# A helical minibinder against a rhodanese domain-containing protein

The binder covered a largely helical surface of its target, a rhodanese domain-containing protein from leotiomyceta. Along this surface, proline, valine and methionine side chains lay among threonines and an aspartate, with more polar and charged groups at the margins.

Target sequence: MSTISLANLQRISAKDLSEMLLTQQAAATDPTVAVVDVRDDDYLGGHIKGGINMPSATLDVMMPTLVRRMQDKKTVVFHCALSQQRGPSAALKYLRERDQMLRRENPAELANQTVYVLDLGFSGWQQTYGEDERLTEGYSKELWQSGF

Starting binder, 64 residues: SRREYLRLYARLVRILDQQSAVRRQKRSEASRARAAELLAQMNDTVAQMKAKRRAEPELGYMFQ

The two are predicted to dock like this:
């Protein structure tokens, strides 16, 4: 088993994530790609369509639940506003929790699951996909232009 | 103790659902006040859950 560390976290670009999500939408099957947005009080100005918000402040107690909720997903993508701190930390905690669950229960779906951090977070995403209603919900261009 | 932890967990899930509902509302003084209230409740619930886990570490593995 490889070492779970910040240095070993895989990143995915906004472009590649957008292609995965659009492919999933076109397939009209149950979603296998999950997006977990860990923004806290800064969960503002829009979010990736279909994603869930799990505030980073709750992760110490919610991580086991999150791993179980994601067990049927082939791909799980974590991000925050910039994906410099909270997003990578959340992905690391997820992988550590998943590793413990695999050792205890060994569920087959989790063994083949890929975990990414969305490079540049929602700040990067919104620059390209903010106005794309297939991919972004609740977008406020004015808020992002203000520099909030 | 296990029942108490599960009750806190259920409370946290309800708070998260309520935060989502508030975020769907138009921004106003009332919705911002409600969001602040929910944030405080969230932090308090998390703190209580962490305290229970420090006293009984096995609770960290029992979510329902």
């Amino acid at each position: 088993m490889s070492t779970i560390s910040l240095a070993n976290l895989q990143r995915i670009s906004a472009k590649d994530l957008s292609e995965m999500l659009l492919t999933q939408q076109a397939a009209a099957t149950d979603p296998t790609v999950a997006v977990v947005d860990v923004r806290d009080d800064d969960y503002l100005g829009g979010h990736i369509k279909g994603g869930i918000n799990m505030p980073s402040a709750t992760l110490d107690v919610m991580m086991p639940t999150l791993v179980r909720r994601m067990q049927d997903k082939k791909t799980v993508v974590f991000h925050c506003a910039l994906s410099q701190q909270r997003g990578p930390s959340a992905a690391l905690k997820y992988l550590r929790e998943r590793d413990q669950m695999l050792r205890r229960e060994n569920p087959a779906e989790l063994a083949n699951q890929t975990v990414y951090v969305l490079d540049l977070g929602f700040s990067g995403w919104q620059q390209t996909y903010g106005e794309d209603e297939r991919l972004t919900e609740g977008y406020s261009k004015e808020l992002w232009q203000s520099g909030f | 103790s296990r029942r108490e932890y599960l009750r806190l967990y259920a409370r946290l899930v309800r708070i998260l659902d309520q935060q989502s509902a508030v975020r769907r509302q138009k921004r106003s003084e009332a919705s911002r006040a409600r969001a602040a209230e929910l944030l405080a409740q969230m932090n308090d619930t998390v703190a209580q859950m962490k305290a229970k886990r420090r006293a009984e570490p096995e609770l960290g593995y029992m979510f329902q």

All structures and outcomes described here were computed, and none was verified by experiment.

At the start, the binder's first two helices lay mainly over target residues P55 to T65, and its third helix reached target R104. Each trial made one replacement in the baseline, the best design up to that point.

## Trial 1

In the binder's second helix, R53 formed a hydrogen bond to the backbone of target D60. The replacement R to P at position 53 was predicted to be neutral and was not kept. Proline made no persistent contact, and the binder shifted on the target. The arginine's bond apparently brought little net benefit.

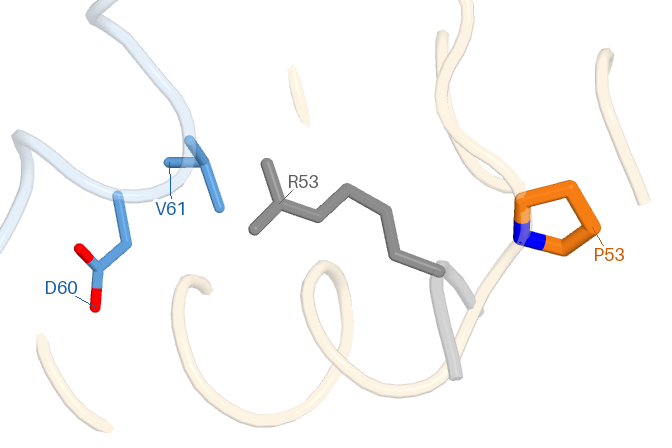
R to P at position 53, with the old side chain in gray, the new one in orange, and target D60 and V61 in blue. Only one of the repeated predictions is pictured each time, with dashes for its possible hydrogen bonds; a bond that most other predictions lack is treated as absent in the text.

## Trial 2

V to Y at position 46 enlarged a second-helix residue that rested against target T58 and V61. The calculation strongly disfavored it, and valine stayed. The variant could not be placed reliably, so crowding by the ring in a space suited to valine was only a plausible explanation.

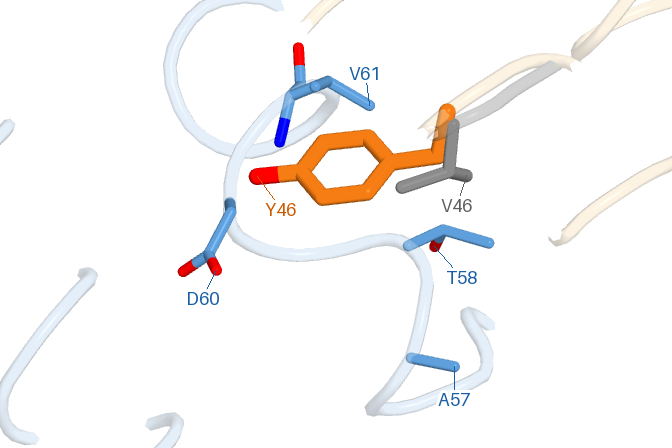
V to Y at position 46, overlaid on the earlier design's pose, with target A57, T58, D60 and V61.

## Trial 3

Binder L16, in the first helix, lay against target P55. L to V at position 16 gave a poorer predicted binder and was dropped. The arrangement of the complex became uncertain. Valine may have been too short to reach the proline ring, and it also favors a helix less than leucine does.

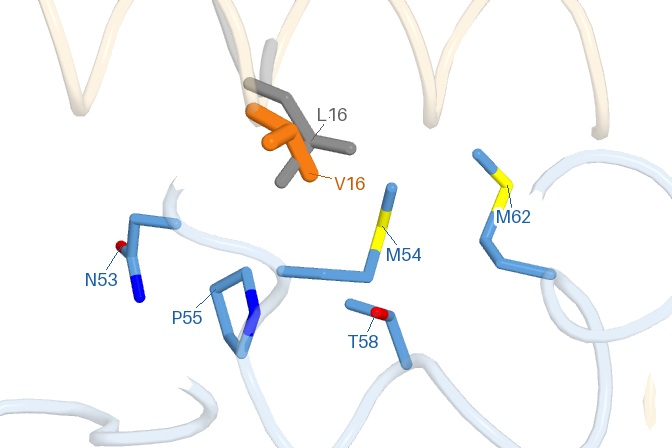
L to V at position 16, with target N53, M54, P55, T58 and M62.

## Trial 4

V to S at position 46 put a small polar group where valine had met target T58 and V61. The modelled interaction became much weaker, and the baseline stood. No dependable binding geometry emerged. Since both serine and tyrosine fared badly, the site probably needed a side chain that was both compact and nonpolar.

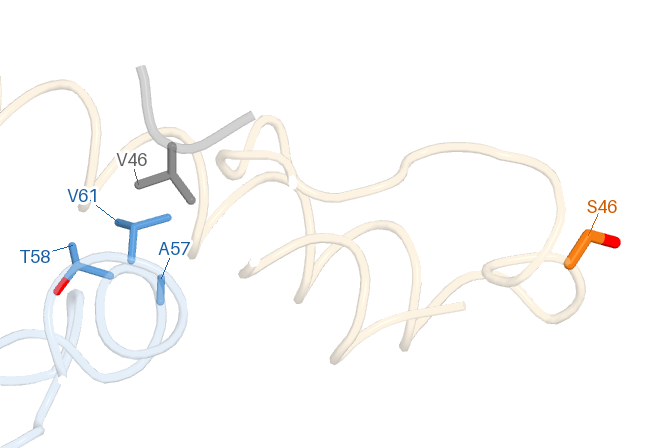
V to S at position 46, superimposed on the earlier design's pose, with target A57, T58 and V61.

## Trial 5

From the first helix, binder Y9 contacted target M62 and T65 and hydrogen-bonded to the latter. Y to S at position 9 left the prediction about level, and tyrosine was retained. Serine only grazed those residues, while binder R53 gained packing against target D60. Either the ring was dispensable or the new contact offset its loss.

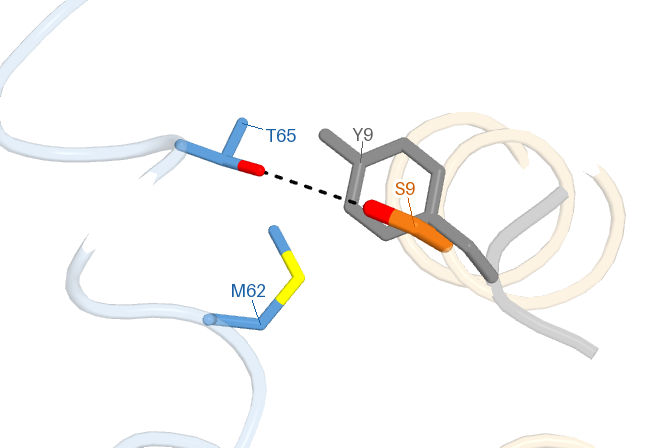
Y to S at position 9, beside target M62 and T65.

## Trial 6

F to T at position 63 altered the binder's C-terminal loop, where phenylalanine had brushed target P64, T65 and R68. The calculation favored this replacement, and it entered the baseline. Threonine made a hydrogen bond to target T65, which was probably worth more than the loose contacts of the ring.

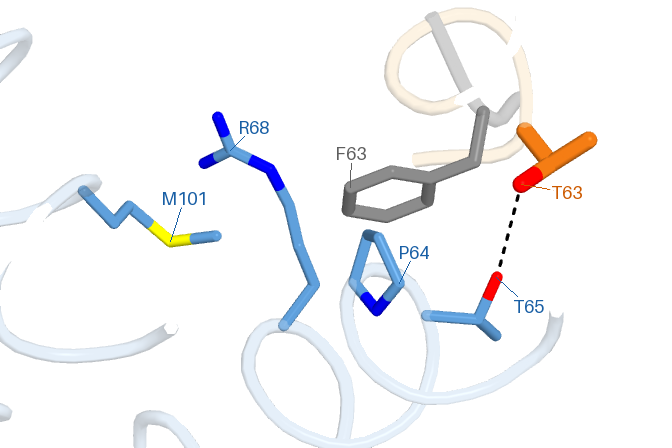
F to T at position 63, with target P64, T65, R68 and M101.

## Trial 7

In the new baseline, binder V46 sat against target T58. With V to F at position 46, the design was far less likely to bind, by the model, and was set aside. Its placement was uncertain, but the result suggested that nonpolar character could not make up for excess bulk here.

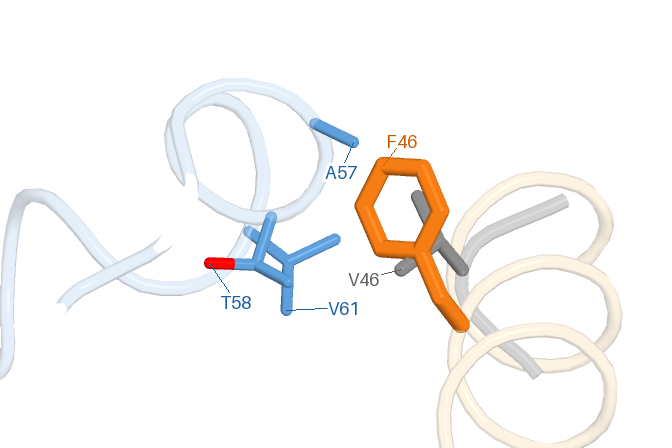
V to F at position 46, near target A57, T58 and V61.

## Trial 8

The binder's last residue, Q64, leaned on target R68. Q to H at position 64 made little difference to the modelled interaction and was not adopted. Histidine preserved the packing and added a backbone hydrogen bond to target R68, so an extra bond did not by itself ensure a gain.

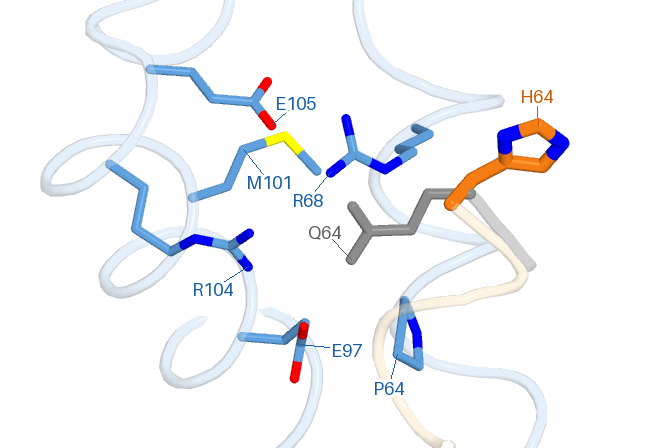
Q to H at position 64, with target residues including P64, R68 and E105.

## Trial 9

In the third helix, binder Y61 hydrogen-bonded to target Q100 and lay against target R104. Y to L at position 61 was neither favored nor disfavored, leaving the baseline unchanged. Leucine scarcely reached R104, and binder T63 lost its bond to target T65. These contacts seemed to count for little in this design.

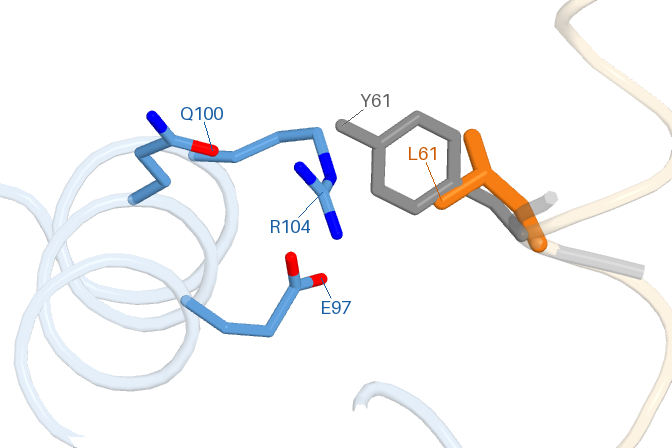
Y to L at position 61, with target E97, Q100 and R104.

## Trial 10

Y to D at position 61 exchanged the same tyrosine, with its contacts to target Q100 and R104, for a short acidic residue. The predicted effect was neutral, and tyrosine remained. Aspartate found no lasting partner, supporting the inference that this baseline depended little on the position.

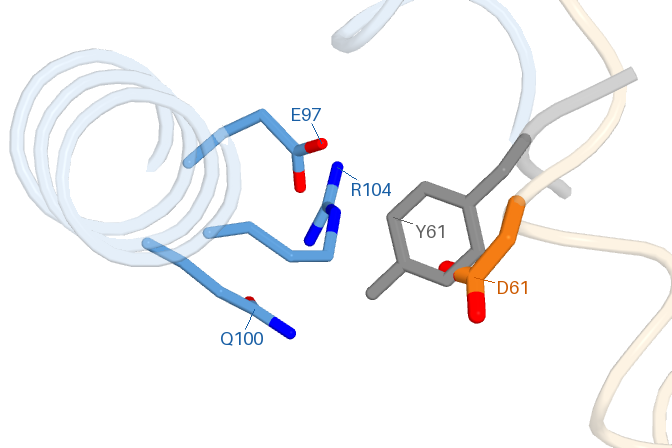
Y to D at position 61, with target E97, Q100 and R104.

## Trial 11

R to L at position 53 removed the arginine that bonded to the backbone of target D60. The result was a better predicted binder, which became the baseline. Leucine made only glancing contact with target D60 and V61, too little to explain the gain. It may have offered a nonpolar surface while supporting the helix, as proline could not.

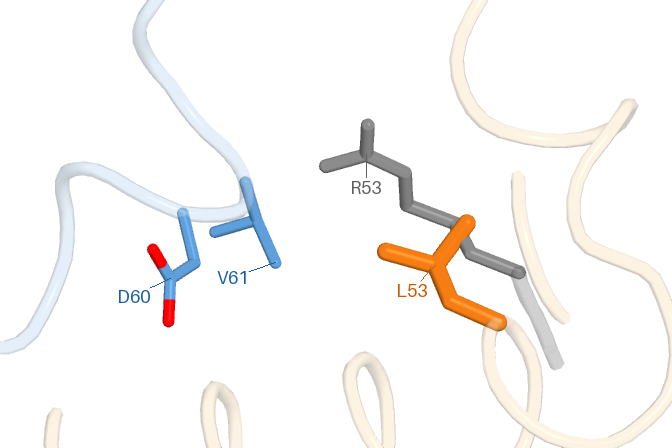
R to L at position 53, beside target D60 and V61.

## Trial 12

Binder M42, in the second helix, spanned target P55 and T58. M to I at position 42 weakened the modelled interaction and was discarded. Isoleucine only skimmed T58, although binder R23 gained a hydrogen bond to the backbone of target D40 and binder R27 met target L143. Methionine's longer, flexible chain probably fitted the patch better.

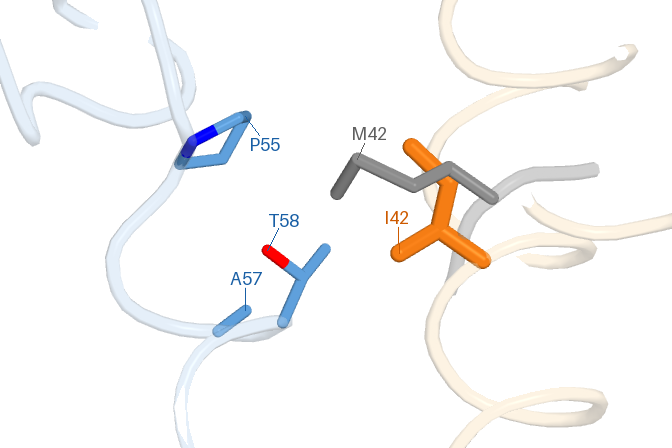
M to I at position 42, with target P55, A57 and T58.

## Trial 13

R to N at position 27 changed a binder loop residue that had no regular contact with the target. The calculation was indifferent, and arginine was kept. Asparagine also stayed unengaged, as might be expected outside the main interface.

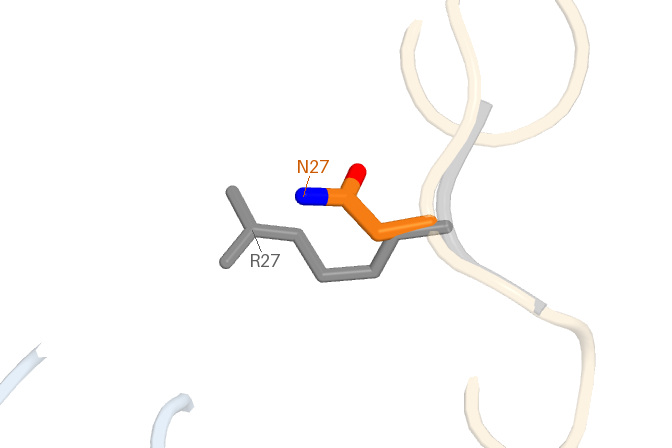
R to N at position 27, with the old binder overlaid on the new pose and no target residue near enough to draw.

## Trial 14

By this stage, binder Q64 made only faint contact with target P64, R68 and E105. Q to P at position 64 was predicted to be beneficial and was carried forward. The new proline formed a backbone hydrogen bond to target T65, and binder T63 gained one to target R68. Proline restricts the main chain and may have held the tail in a shape suited to these bonds.

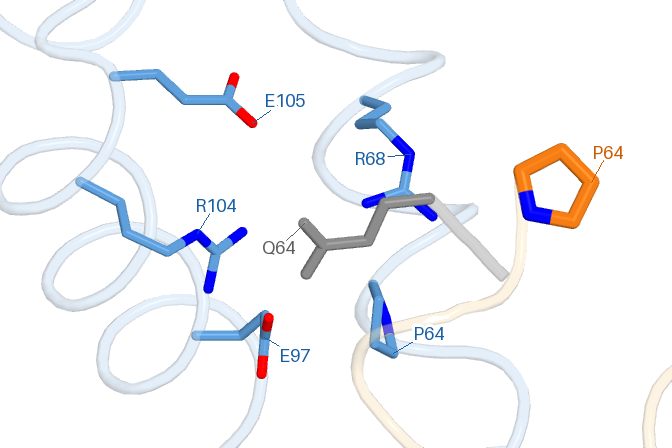
Q to P at position 64, with target P64, R68, E97, R104 and E105.

## Trial 15

Binder M49 pressed against target V61 from the second helix. M to F at position 49 produced a much poorer predicted binder, so methionine stayed. Phenylalanine still contacted V61, as binder Y9 and L12 now did, and L12 also met target T58. However, binder T63 lost its backbone bond to target R68. The rigid ring may have reseated the helices at the tail's expense.

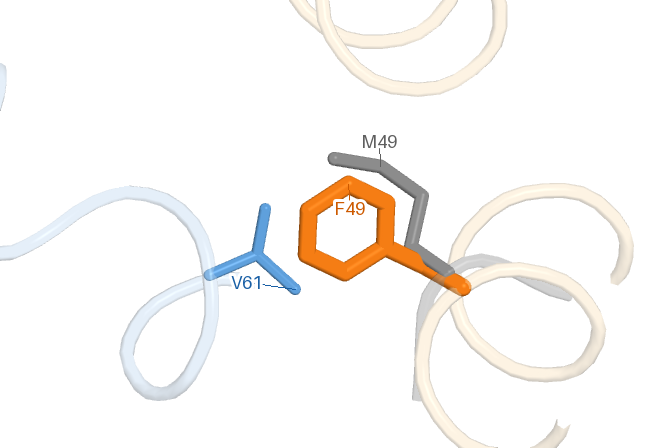
M to F at position 49, beside target V61.

## Trial 16

Binder T63 held target R68 through both backbone and side-chain hydrogen bonding. T to S at position 63 was disfavored by the calculation and was not retained. Although serine also carries a hydroxyl, it made no sustained contact. Threonine's methyl branch probably helped to orient the residue toward the target.

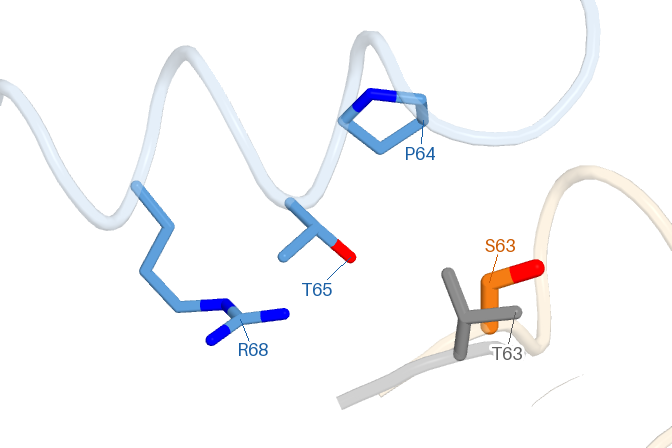
T to S at position 63, with target P64, T65 and R68.

## Trial 17

G to L at position 60 added a side chain in the third helix, where glycine had lightly touched target P64. The modelled interaction became much stronger, and the variant took over as the baseline. Leucine settled against target V61 and P64, while binder Y61 gained packing against target P64 and E97. Covering this nonpolar patch likely helped, as may the exchange of flexible glycine for a good helix former.

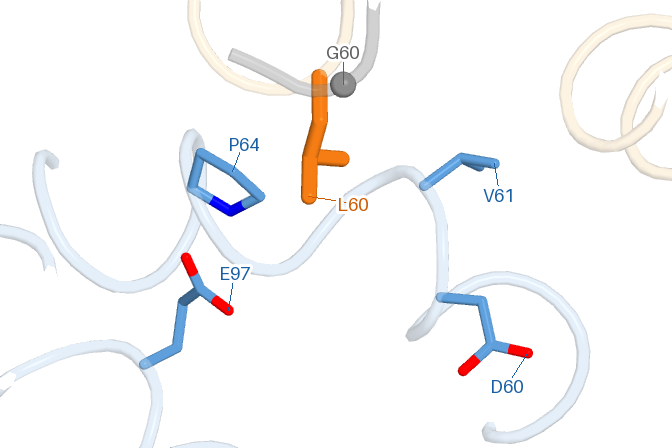
G to L at position 60, with target D60, V61, P64 and E97.

## Trial 18

Binder L53 lay just within reach of target D60 and V61. L to H at position 53 was predicted to be deleterious, and leucine was kept. Histidine made the same marginal contacts, but binder Y61 no longer rested on target E97. The effect may have been indirect, with leucine better at supporting the position of the third helix.

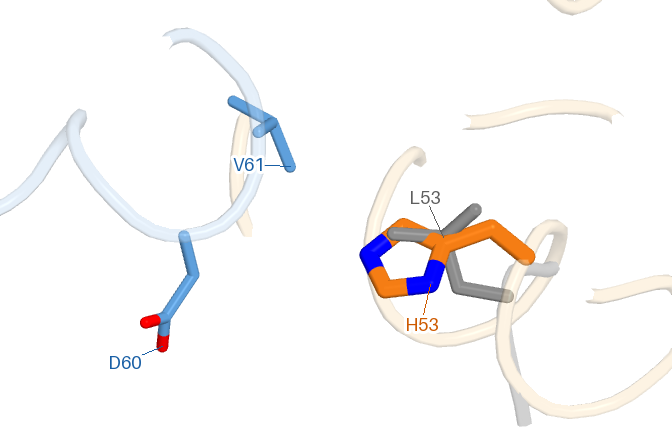
L to H at position 53, near target D60 and V61.

## Trial 19

L to F at position 12 enlarged a first-helix residue that abutted target M62. By the model, this variant was much less likely to bind, and it was rejected. Phenylalanine contacted target T58 as well as M62. Binder L16 moved from target P55 to M54, binder L39 met P55, and binder T63 lost its backbone bond to target R68. The extra bulk appeared to disturb the fit across the interface.

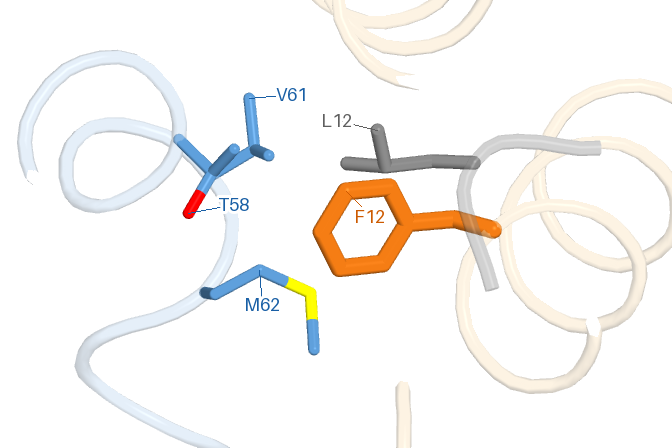
L to F at position 12, with target T58, V61 and M62.

## The final design

The best design overall was the baseline established in trial 17: SRREYLRLYARLVRILDQQSAVRRQKRSEASRARAAELLAQMNDTVAQMKAKLRAEPELLYMTP

It carried R to L at position 53, G to L at position 60, F to T at position 63 and Q to P at position 64. It was a far better predicted binder than the start, and its interface was modelled with confidence.

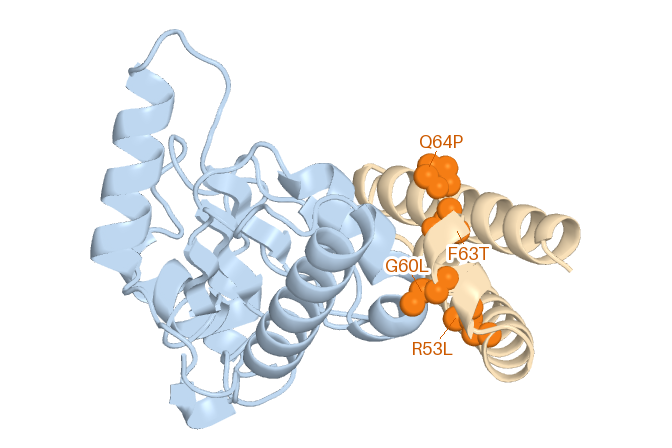
The whole final complex, with the target in pale blue, the binder in pale orange and the side chains that differ from the start as orange spheres.

## What the target wanted from a binder

The predictions favored closely fitted, nonaromatic hydrophobic side chains along the target's central surface. Binder L12 met target M62, binder L16 and M42 covered target P55, binder M42 and V46 met target T58, and binder M49 met target V61. Leucine at binder position 60, the largest gain, extended this cover to target P64.

Toward the binder's C-terminus, the calculation preferred leucine at position 53, threonine at 63 and proline at 64, with the tail making backbone hydrogen bonds to target T65 and R68. Binder positions 9, 27 and 61 tolerated the replacements tried, although Y61 was varied only before it acquired its final contacts with target P64, R68, E97 and M101. Binder K50, in a salt bridge with target D60, and binder R23, against target Y43, were never varied, so their importance remained open.

The predictions argued most strongly against aromatic rings at binder positions 12, 46 and 49 and serine at 46. They also disfavored valine at 16, isoleucine at 42, histidine at 53 and serine at 63. At the center of this interface, matching a side chain's size and shape to its site appeared to matter more than adding contacts.